Scientist: The target is a C40 family peptidase from Micrococcaceae, possibly just one domain of it. Our binder is a nanobody, with both chains numbered sequentially rather than by an antibody scheme.

The target sequence is MQWATAKAADPGVGYVWGGNGPTGYDCSGFIQNAFAQADIELPLNSKAQYAAASQYVSLDDLQVGDLVFWSNNGSASGIYHVAMYIGDGQIAHARNPQMGVAVTAVDYSPWNMMGTAARY

The starting nanobody is QVQLQESGGGLVQAGDSLRLSCTTSGSTLIIWASGWFRQAPGEEREFGASITSFGRLEYADSVKGRFTISRDNAKNTVYLQMNSLKAEDTAVYYCAAHARLVGRPLDWRYYWGQGTQVTVSS

Co-folded model of the target and the binder:
């Protein structure tokens, strides 16, 4: 996932609601583009990205490339954010207009985080 | 089966300290995060403090510098040390955990205690 780390480090790359690159991404658009680098097509939005996963894994068994999700109701229907696990307790994601695309700790926001992650 | 039980609440004077405890009983949990939330009369429950499995700490601005969250994994207990208490700290304090049961790797839940009253008189 070197593409995702490079985009997070690029000061010209930021968050745009509904954005799908090359300089503005929202959370699901960032993920879709990261997987497109490996010729893997993902759905456009985070709820569909959760629903289309071939495998679901526990938060305590993450591997590089797994997707983690945040939900306002504890289920897939409330998902509002997605990030990619990049190893070493870190995630890459397009966060919001103020924070842009960044690498953060996987546990930066534990209180709406879904306990099931998606693996493609 | 799983119960989170708060203790240590009570009536104190402004400037006093209290230490809350939250003990987990029943089945063994694997915890992603533990925390303390509070609810004053007529208000929504608000975040106070948290500690994650990796040790990451977070505090609400209103309590930062006065409250300290800690844990003792051997006792299955999470603590909230509350110093320099103010009347504005009066609330029911709830402990919470984002956790799963051992043996249930995909069954992550939010567990809540019953709450303990903290009243700070001026």
């Amino acid at each position: 996932m070197q593409w995702a780390t490079a985009k997070a480090a690029d000061p010209g790359v930021g968050y745009v609601w509904g954005g799908n690159g090359p300089t503005g991404y929202d959370c699901s658009g960032f993920i879709q583009n990261a997987f497109a680098q490996a010729d893997i097509e993902l759905p456009l939005n985070s709820k569909a990205q959760y629903a289309a996963a071939s495998q679901y894994v526990s938060l305590d068994d993450l591997q590089v490339g797994d997707l983690v999700f945040w939900s306002n109701n504890g289920s897939a229907s409330g998902i509002y954010h997605v990030a990619m696990y990049i190893g070493d307790g870190q995630i890459a994601h397009a966060r919001n207009p103020q924070m842009g695309v960044a690498v953060t700790a996987v546990d930066y926001s534990p209180w709406n985080m879904m306990g099931t992650a998606a693996r493609y | 089966q799983v119960q989170l039980q708060e203790s240590g609440g009570g009536l104190v004077q402004a400037g006093d300290s209290l230490r809350l405890s939250c003990t987990t009983s029943g089945s063994t949990l694997i915890i992603w995060a533990s925390g303390w939330f509070r609810q004053a009369p007529g208000e929504e429950r608000e975040f106070g403090a948290s500690i994650t499995s990796f040790g990451r700490l977070e505090y609400a601005d209103s309590v930062k510098g006065r409250f300290t969250i800690s844990r003792d994994n051997a006792k299955n207990t999470v603590y909230l040390q509350m110093n320099s208490l103010k009347a504005e700290d009066t609330a029911v304090y709830y402990c919470a955990a984002h956790a799963r049961l051992v043996g249930r790797p995909l069954d992550w839940r939010y567990y809540w205690g019953q709450g303990t009253q903290v009243t700070v008189s001026s």

Where does it sit?

Colleague: On a patch of strands and loops, mainly the target's Val57 to Asp60 and Val106 to Thr116. The structures are computed, and every verdict on binding comes from assessing their interfaces, with nothing measured. Each round makes one substitution in the parent sequence, the best design so far.

Scientist: What does tyrosine in place of Ala97 do? That CDR3 alanine only grazes the target's Trp111.

Colleague: By the model, the nanobody is about as likely to bind, so the parent sequence stays. The tyrosine also just grazes Trp111, although the binder's His98 now meets it. The added ring seems to find little to do.

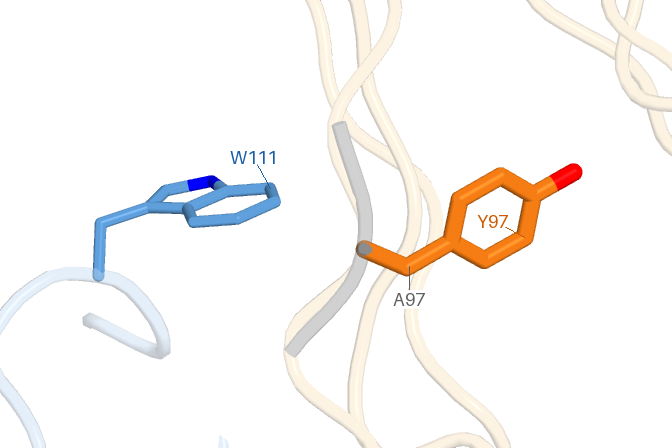
Tyrosine in place of Ala97 near the target's Trp111, with the old side chain gray, the new one orange and target residues blue. In every panel, a dashed line is a polar contact in that particular model; the text goes by what most predictions agree on, which may be fewer bonds.

Scientist: In CDR2, Thr52 hydrogen-bonds to the target's Asp107 and rests against it and Pro110. What about asparagine in place of Thr52?

Colleague: That design is far less likely to bind, by the model, and is dropped. Asparagine touches both residues but bonds to the backbone of Asp107, and the binder's Arg56 loses its contact with that aspartate. These modest shifts don't explain so large a setback.

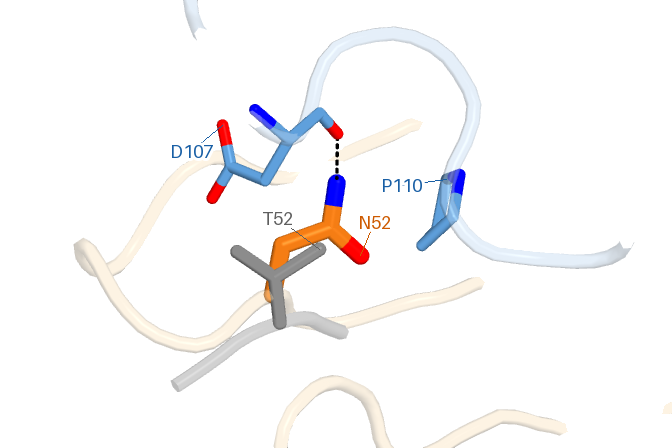
Asparagine in place of Thr52, with the target's Asp107 and Pro110.

Scientist: And tryptophan in place of Ala96, a CDR3 residue lying against the target's Trp111?

Colleague: The model makes binding far less likely, so alanine stays. No reliable arrangement of the complex emerges, leaving no contacts to read. Presumably a second bulky ring takes up space that Trp111 needs.

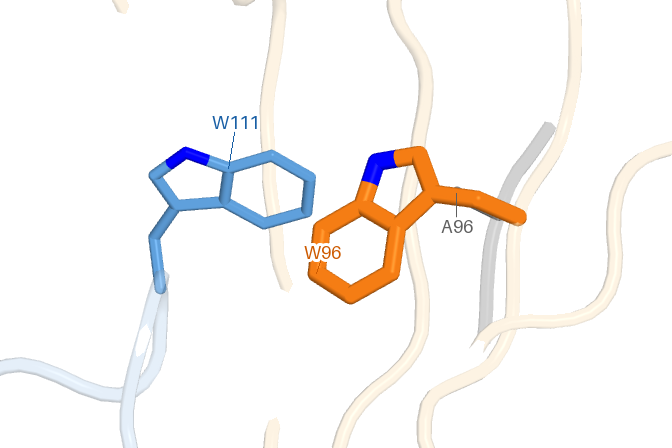
Tryptophan in place of Ala96, with the target's Trp111.

Scientist: Gly35 in CDR1 lightly brushes the same tryptophan. How does aspartate in place of Gly35 fare?

Colleague: It is rejected as far less likely to bind, by the model, which cannot place the nanobody with any certainty. Glycine has no side chain, so the substitution may both crowd Trp111 and bury a charge that would rather be in water.

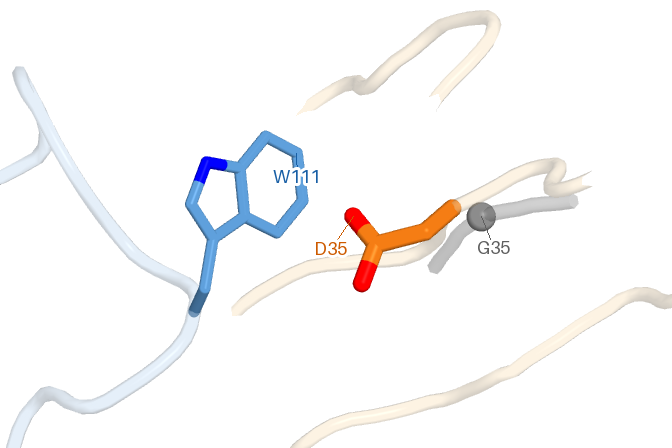
Aspartate in place of Gly35, with the target's Trp111.

Scientist: The binder's Tyr110, in CDR3, leans on the target's Trp111 and hydrogen-bonds to the backbone of Met113. What happens with arginine in place of Tyr110?

Colleague: The modelled likelihood of binding hardly moves, and tyrosine is kept. Arginine still lies against Trp111 and bonds to the backbones of both Trp111 and Met113, while the binder's Ser50 loses touch with Trp111. A long side chain that donates hydrogen bonds can apparently do the tyrosine's job.

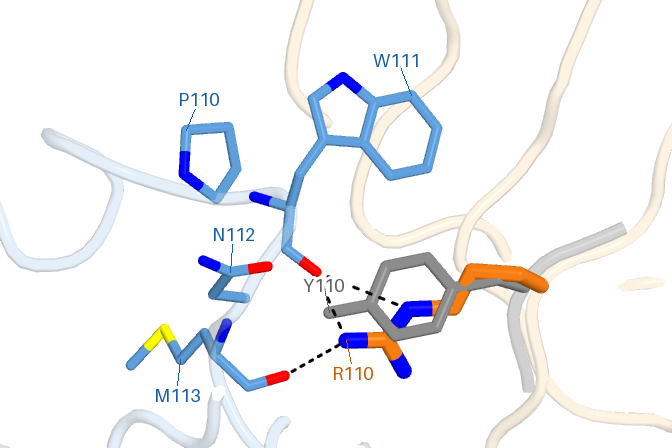
Arginine in place of Tyr110, with the target's Pro110, Trp111, Asn112 and Met113.

Scientist: Then glutamate in place of Tyr110, starting from those same contacts?

Colleague: This version is less likely to bind, by the model, and is set aside. Glutamate only skims Trp111, and the bond to Met113 is gone. A charged carboxylate cannot donate a hydrogen bond to a backbone carbonyl and covers an aromatic ring poorly, which may account for it.

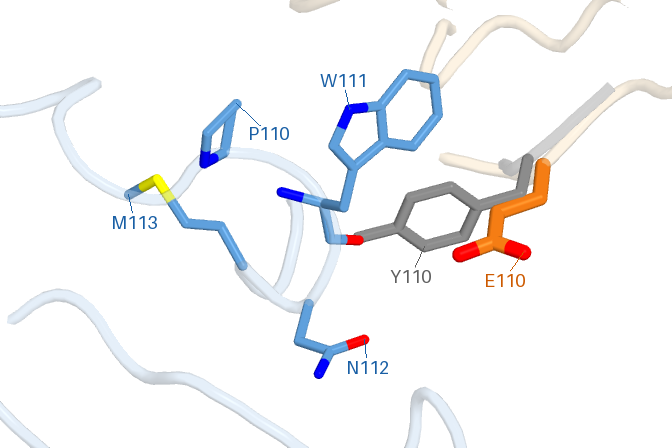
Glutamate in place of Tyr110, with the target's Pro110, Trp111, Asn112 and Met113.

Scientist: What about leucine in place of Thr52, the residue that bonds to the target's Asp107 and touches Pro110?

Colleague: By the model, binding is neither more nor less likely, so threonine remains. Leucine touches both residues without the hydrogen bond. Elsewhere in the binder, Ser53 gains bonds to Asp107 and Ser50 bonds to Trp111, while Arg56 loses close contact with the target's Asp107 and Tyr108. The threonine's bond looks replaceable, perhaps because neighbours compensate.

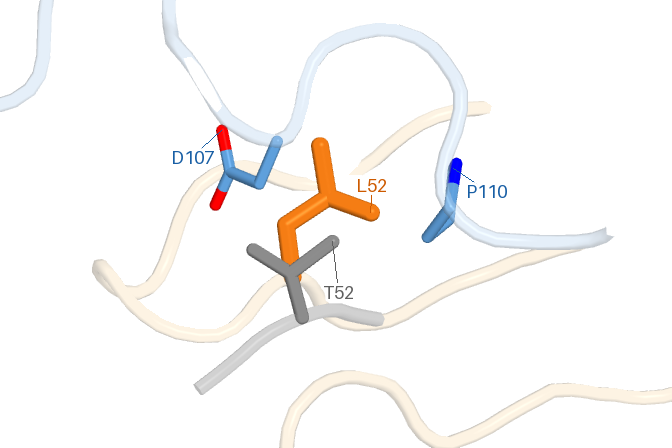
Leucine in place of Thr52, with the target's Asp107 and Pro110.

Scientist: Ile30 in CDR1 makes glancing contact with the target's Asp60. Does valine in place of Ile30 matter?

Colleague: It leaves the design about as likely to bind, by the model, and isn't adopted. Valine's contact with Asp60 is just as faint, so one carbon fewer probably matters little at this edge.

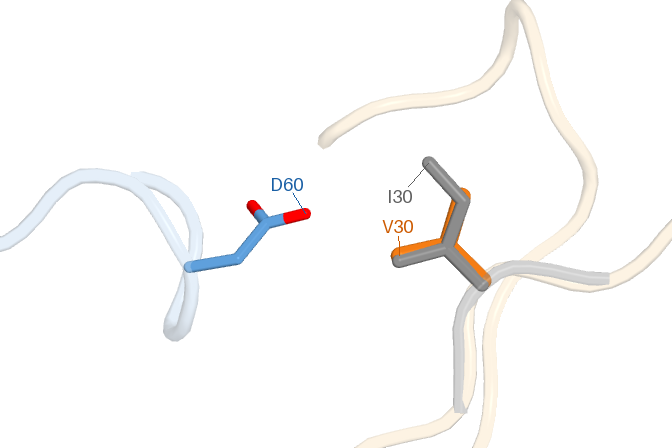
Valine in place of Ile30, with the target's Asp60.

Scientist: And alanine in place of Tyr110, whose partners are the target's Trp111 and the Met113 backbone?

Colleague: Binding becomes less likely in the model, so the parent sequence stands. Alanine holds no lasting contact with the target. As with glutamate, the binder's His98 meets Trp111, apparently without making up the loss. Together, the variants suggest this position needs to cover Trp111 and bond to nearby backbone.

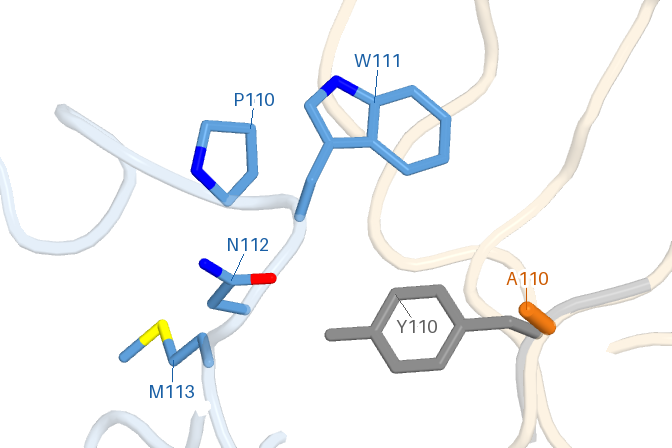
Alanine in place of Tyr110, with the target's Pro110, Trp111, Asn112 and Met113.

Scientist: Phe54 in CDR2 sits against the target's Val106. What comes of tyrosine in place of Phe54?

Colleague: The model finds the two about equally likely to bind, and phenylalanine stays. Tyrosine keeps Val106 and also reaches Asp107, but forms no hydrogen bond. That extra touch seems to be worth little.

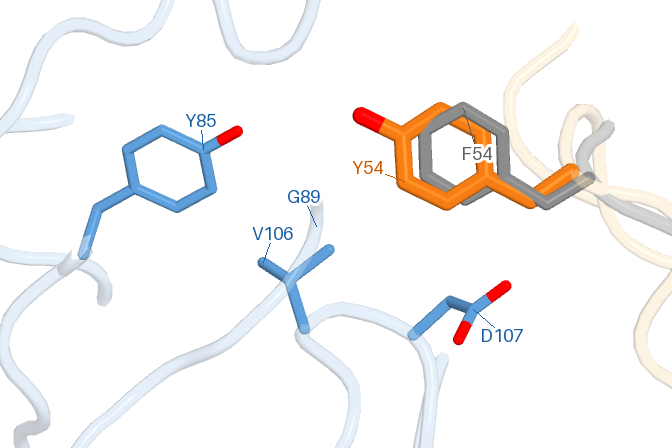
Tyrosine in place of Phe54, with the target's Tyr85, Gly89, Val106 and Asp107.

Scientist: How about serine in place of Thr52, given the threonine's bond to the target's Asp107 and contact with Pro110?

Colleague: Again the modelled chance of binding is essentially unchanged, as is the parent sequence. Serine preserves those interactions. The binder's Arg56 gains a salt bridge to Asp107, while its Trp32 trades close contact with Val106 and Pro110 for a bond to the Pro110 backbone. These changes may cancel out. With both serine and leucine tolerated, neither size nor a lost side-chain bond explains the asparagine result.

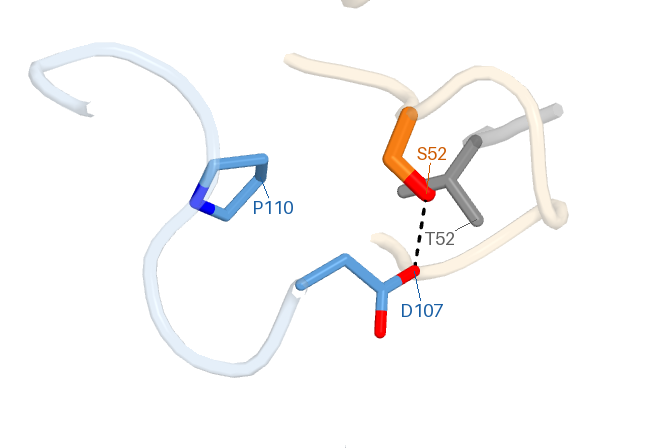
Serine in place of Thr52, with the target's Asp107 and Pro110.

Scientist: Leu106 in CDR3 nestles against the target's Val57, Ser58 and Thr116. What does aspartate in place of Leu106 do?

Colleague: By the model, it makes the nanobody far less likely to bind, and leucine is retained. Aspartate hardly reaches any of the three. A short, charged side chain is probably a poor cover for this uncharged strand surface.

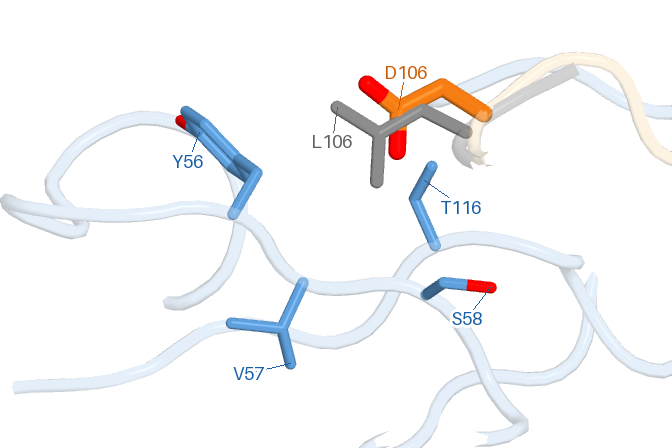
Aspartate in place of Leu106, with the target's Tyr56, Val57, Ser58 and Thr116.

Scientist: And arginine in place of Phe54, the ring beside the target's Val106?

Colleague: This design is more likely to bind, by the model, and becomes the parent sequence. Arginine leaves Val106 and lies against Asp107. Tyrosine reached Asp107 without benefit, so positive charge near the aspartate is a plausible reason, although no salt bridge appears.

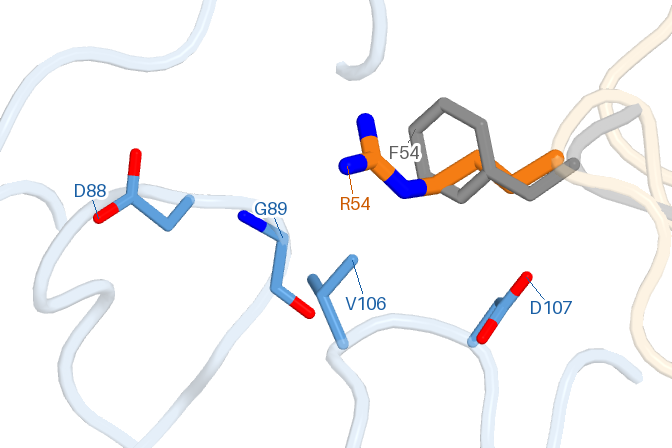
Arginine in place of Phe54, with the target's Asp88, Gly89, Val106 and Asp107.

Scientist: With Arg54 present, what about valine in place of Ala33? That CDR1 alanine touches the target's Pro110 and Trp111.

Colleague: The model rates binding as more likely, so Val33 joins Arg54 in the parent sequence. Valine has the same partners and may fill the space beside their rings more snugly. The binder's Ile30 settles against Asp60 and its Arg100 gains a bond to Ser58. However, its Arg56 and His98 lose bonds to the backbones of the target's Tyr108 and Pro110, respectively, so the gain may not be purely local.

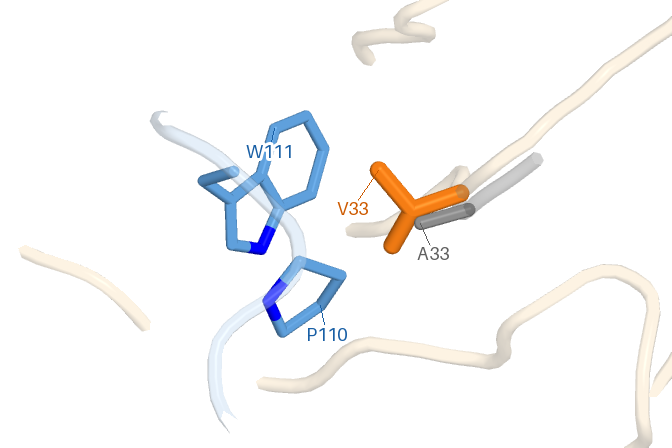
Valine in place of Ala33, with the target's Pro110 and Trp111.

Scientist: The binder's Trp108, in CDR3, lies against the target's Leu59, Asp60 and Gly115, and bonds to Ser58 and the Gly115 backbone. What about histidine in place of Trp108?

Colleague: Less likely to bind is the model's verdict, so tryptophan stays. Histidine keeps the Gly115 bond and touches Ser58, but loses the Ser58 bond and the contacts with Leu59 and Asp60. The binder's Leu106 also slips off Ser58. The smaller ring apparently cannot span both target segments as fully.

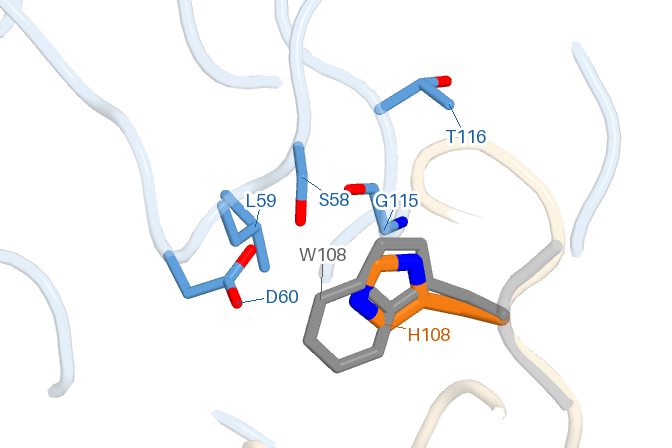
Histidine in place of Trp108, with the target's Ser58, Leu59, Asp60, Gly115 and Thr116.

Scientist: Which design comes out best overall?

Colleague: The one with arginine in place of Phe54 and valine in place of Ala33. By the model, it is far more likely to bind than the starting nanobody, and its interface is predicted with confidence.

Its sequence is QVQLQESGGGLVQAGDSLRLSCTTSGSTLIIWVSGWFRQAPGEEREFGASITSRGRLEYADSVKGRFTISRDNAKNTVYLQMNSLKAEDTAVYYCAAHARLVGRPLDWRYYWGQGTQVTVSS

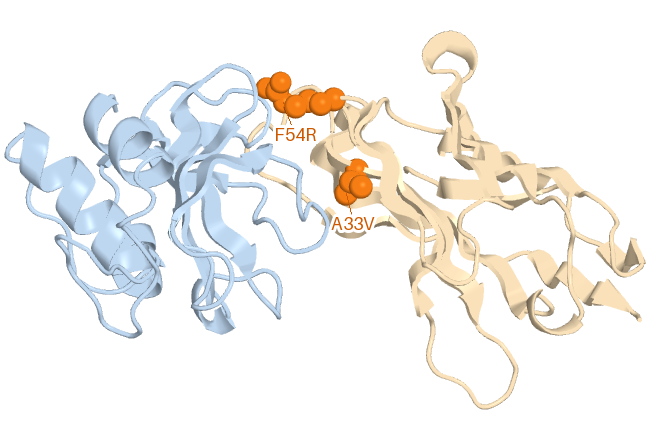
The whole final complex, with the target pale blue, the binder pale orange and the side chains that differ from the start as orange spheres.

Scientist: So what does this target want from a binder?

Colleague: The predictions favor a close fit around the target's Trp111, supplied by the binder's Val33, Phe37, Ser50, Ala96 and Tyr110. On the binder, that means valine over alanine at 33, small residues at 35 and 96, and tyrosine or arginine at 110 to cover the ring and bond to backbone.

Around the target's Val57 to Asp60, they favor the binder's hydrophobic Leu106 and broad Trp108. Near the target's Asp107, they favor arginine at binder position 54, with threonine, serine or leucine at 52. The binder's Trp32, Arg56, His98, Arg100 and Pro105 also carry contacts, but their importance is untested.

In the binder, the predictions argue against acidic residues at 35, 106 and 110, tryptophan at 96, asparagine at 52, histidine at 108 and alanine at 110.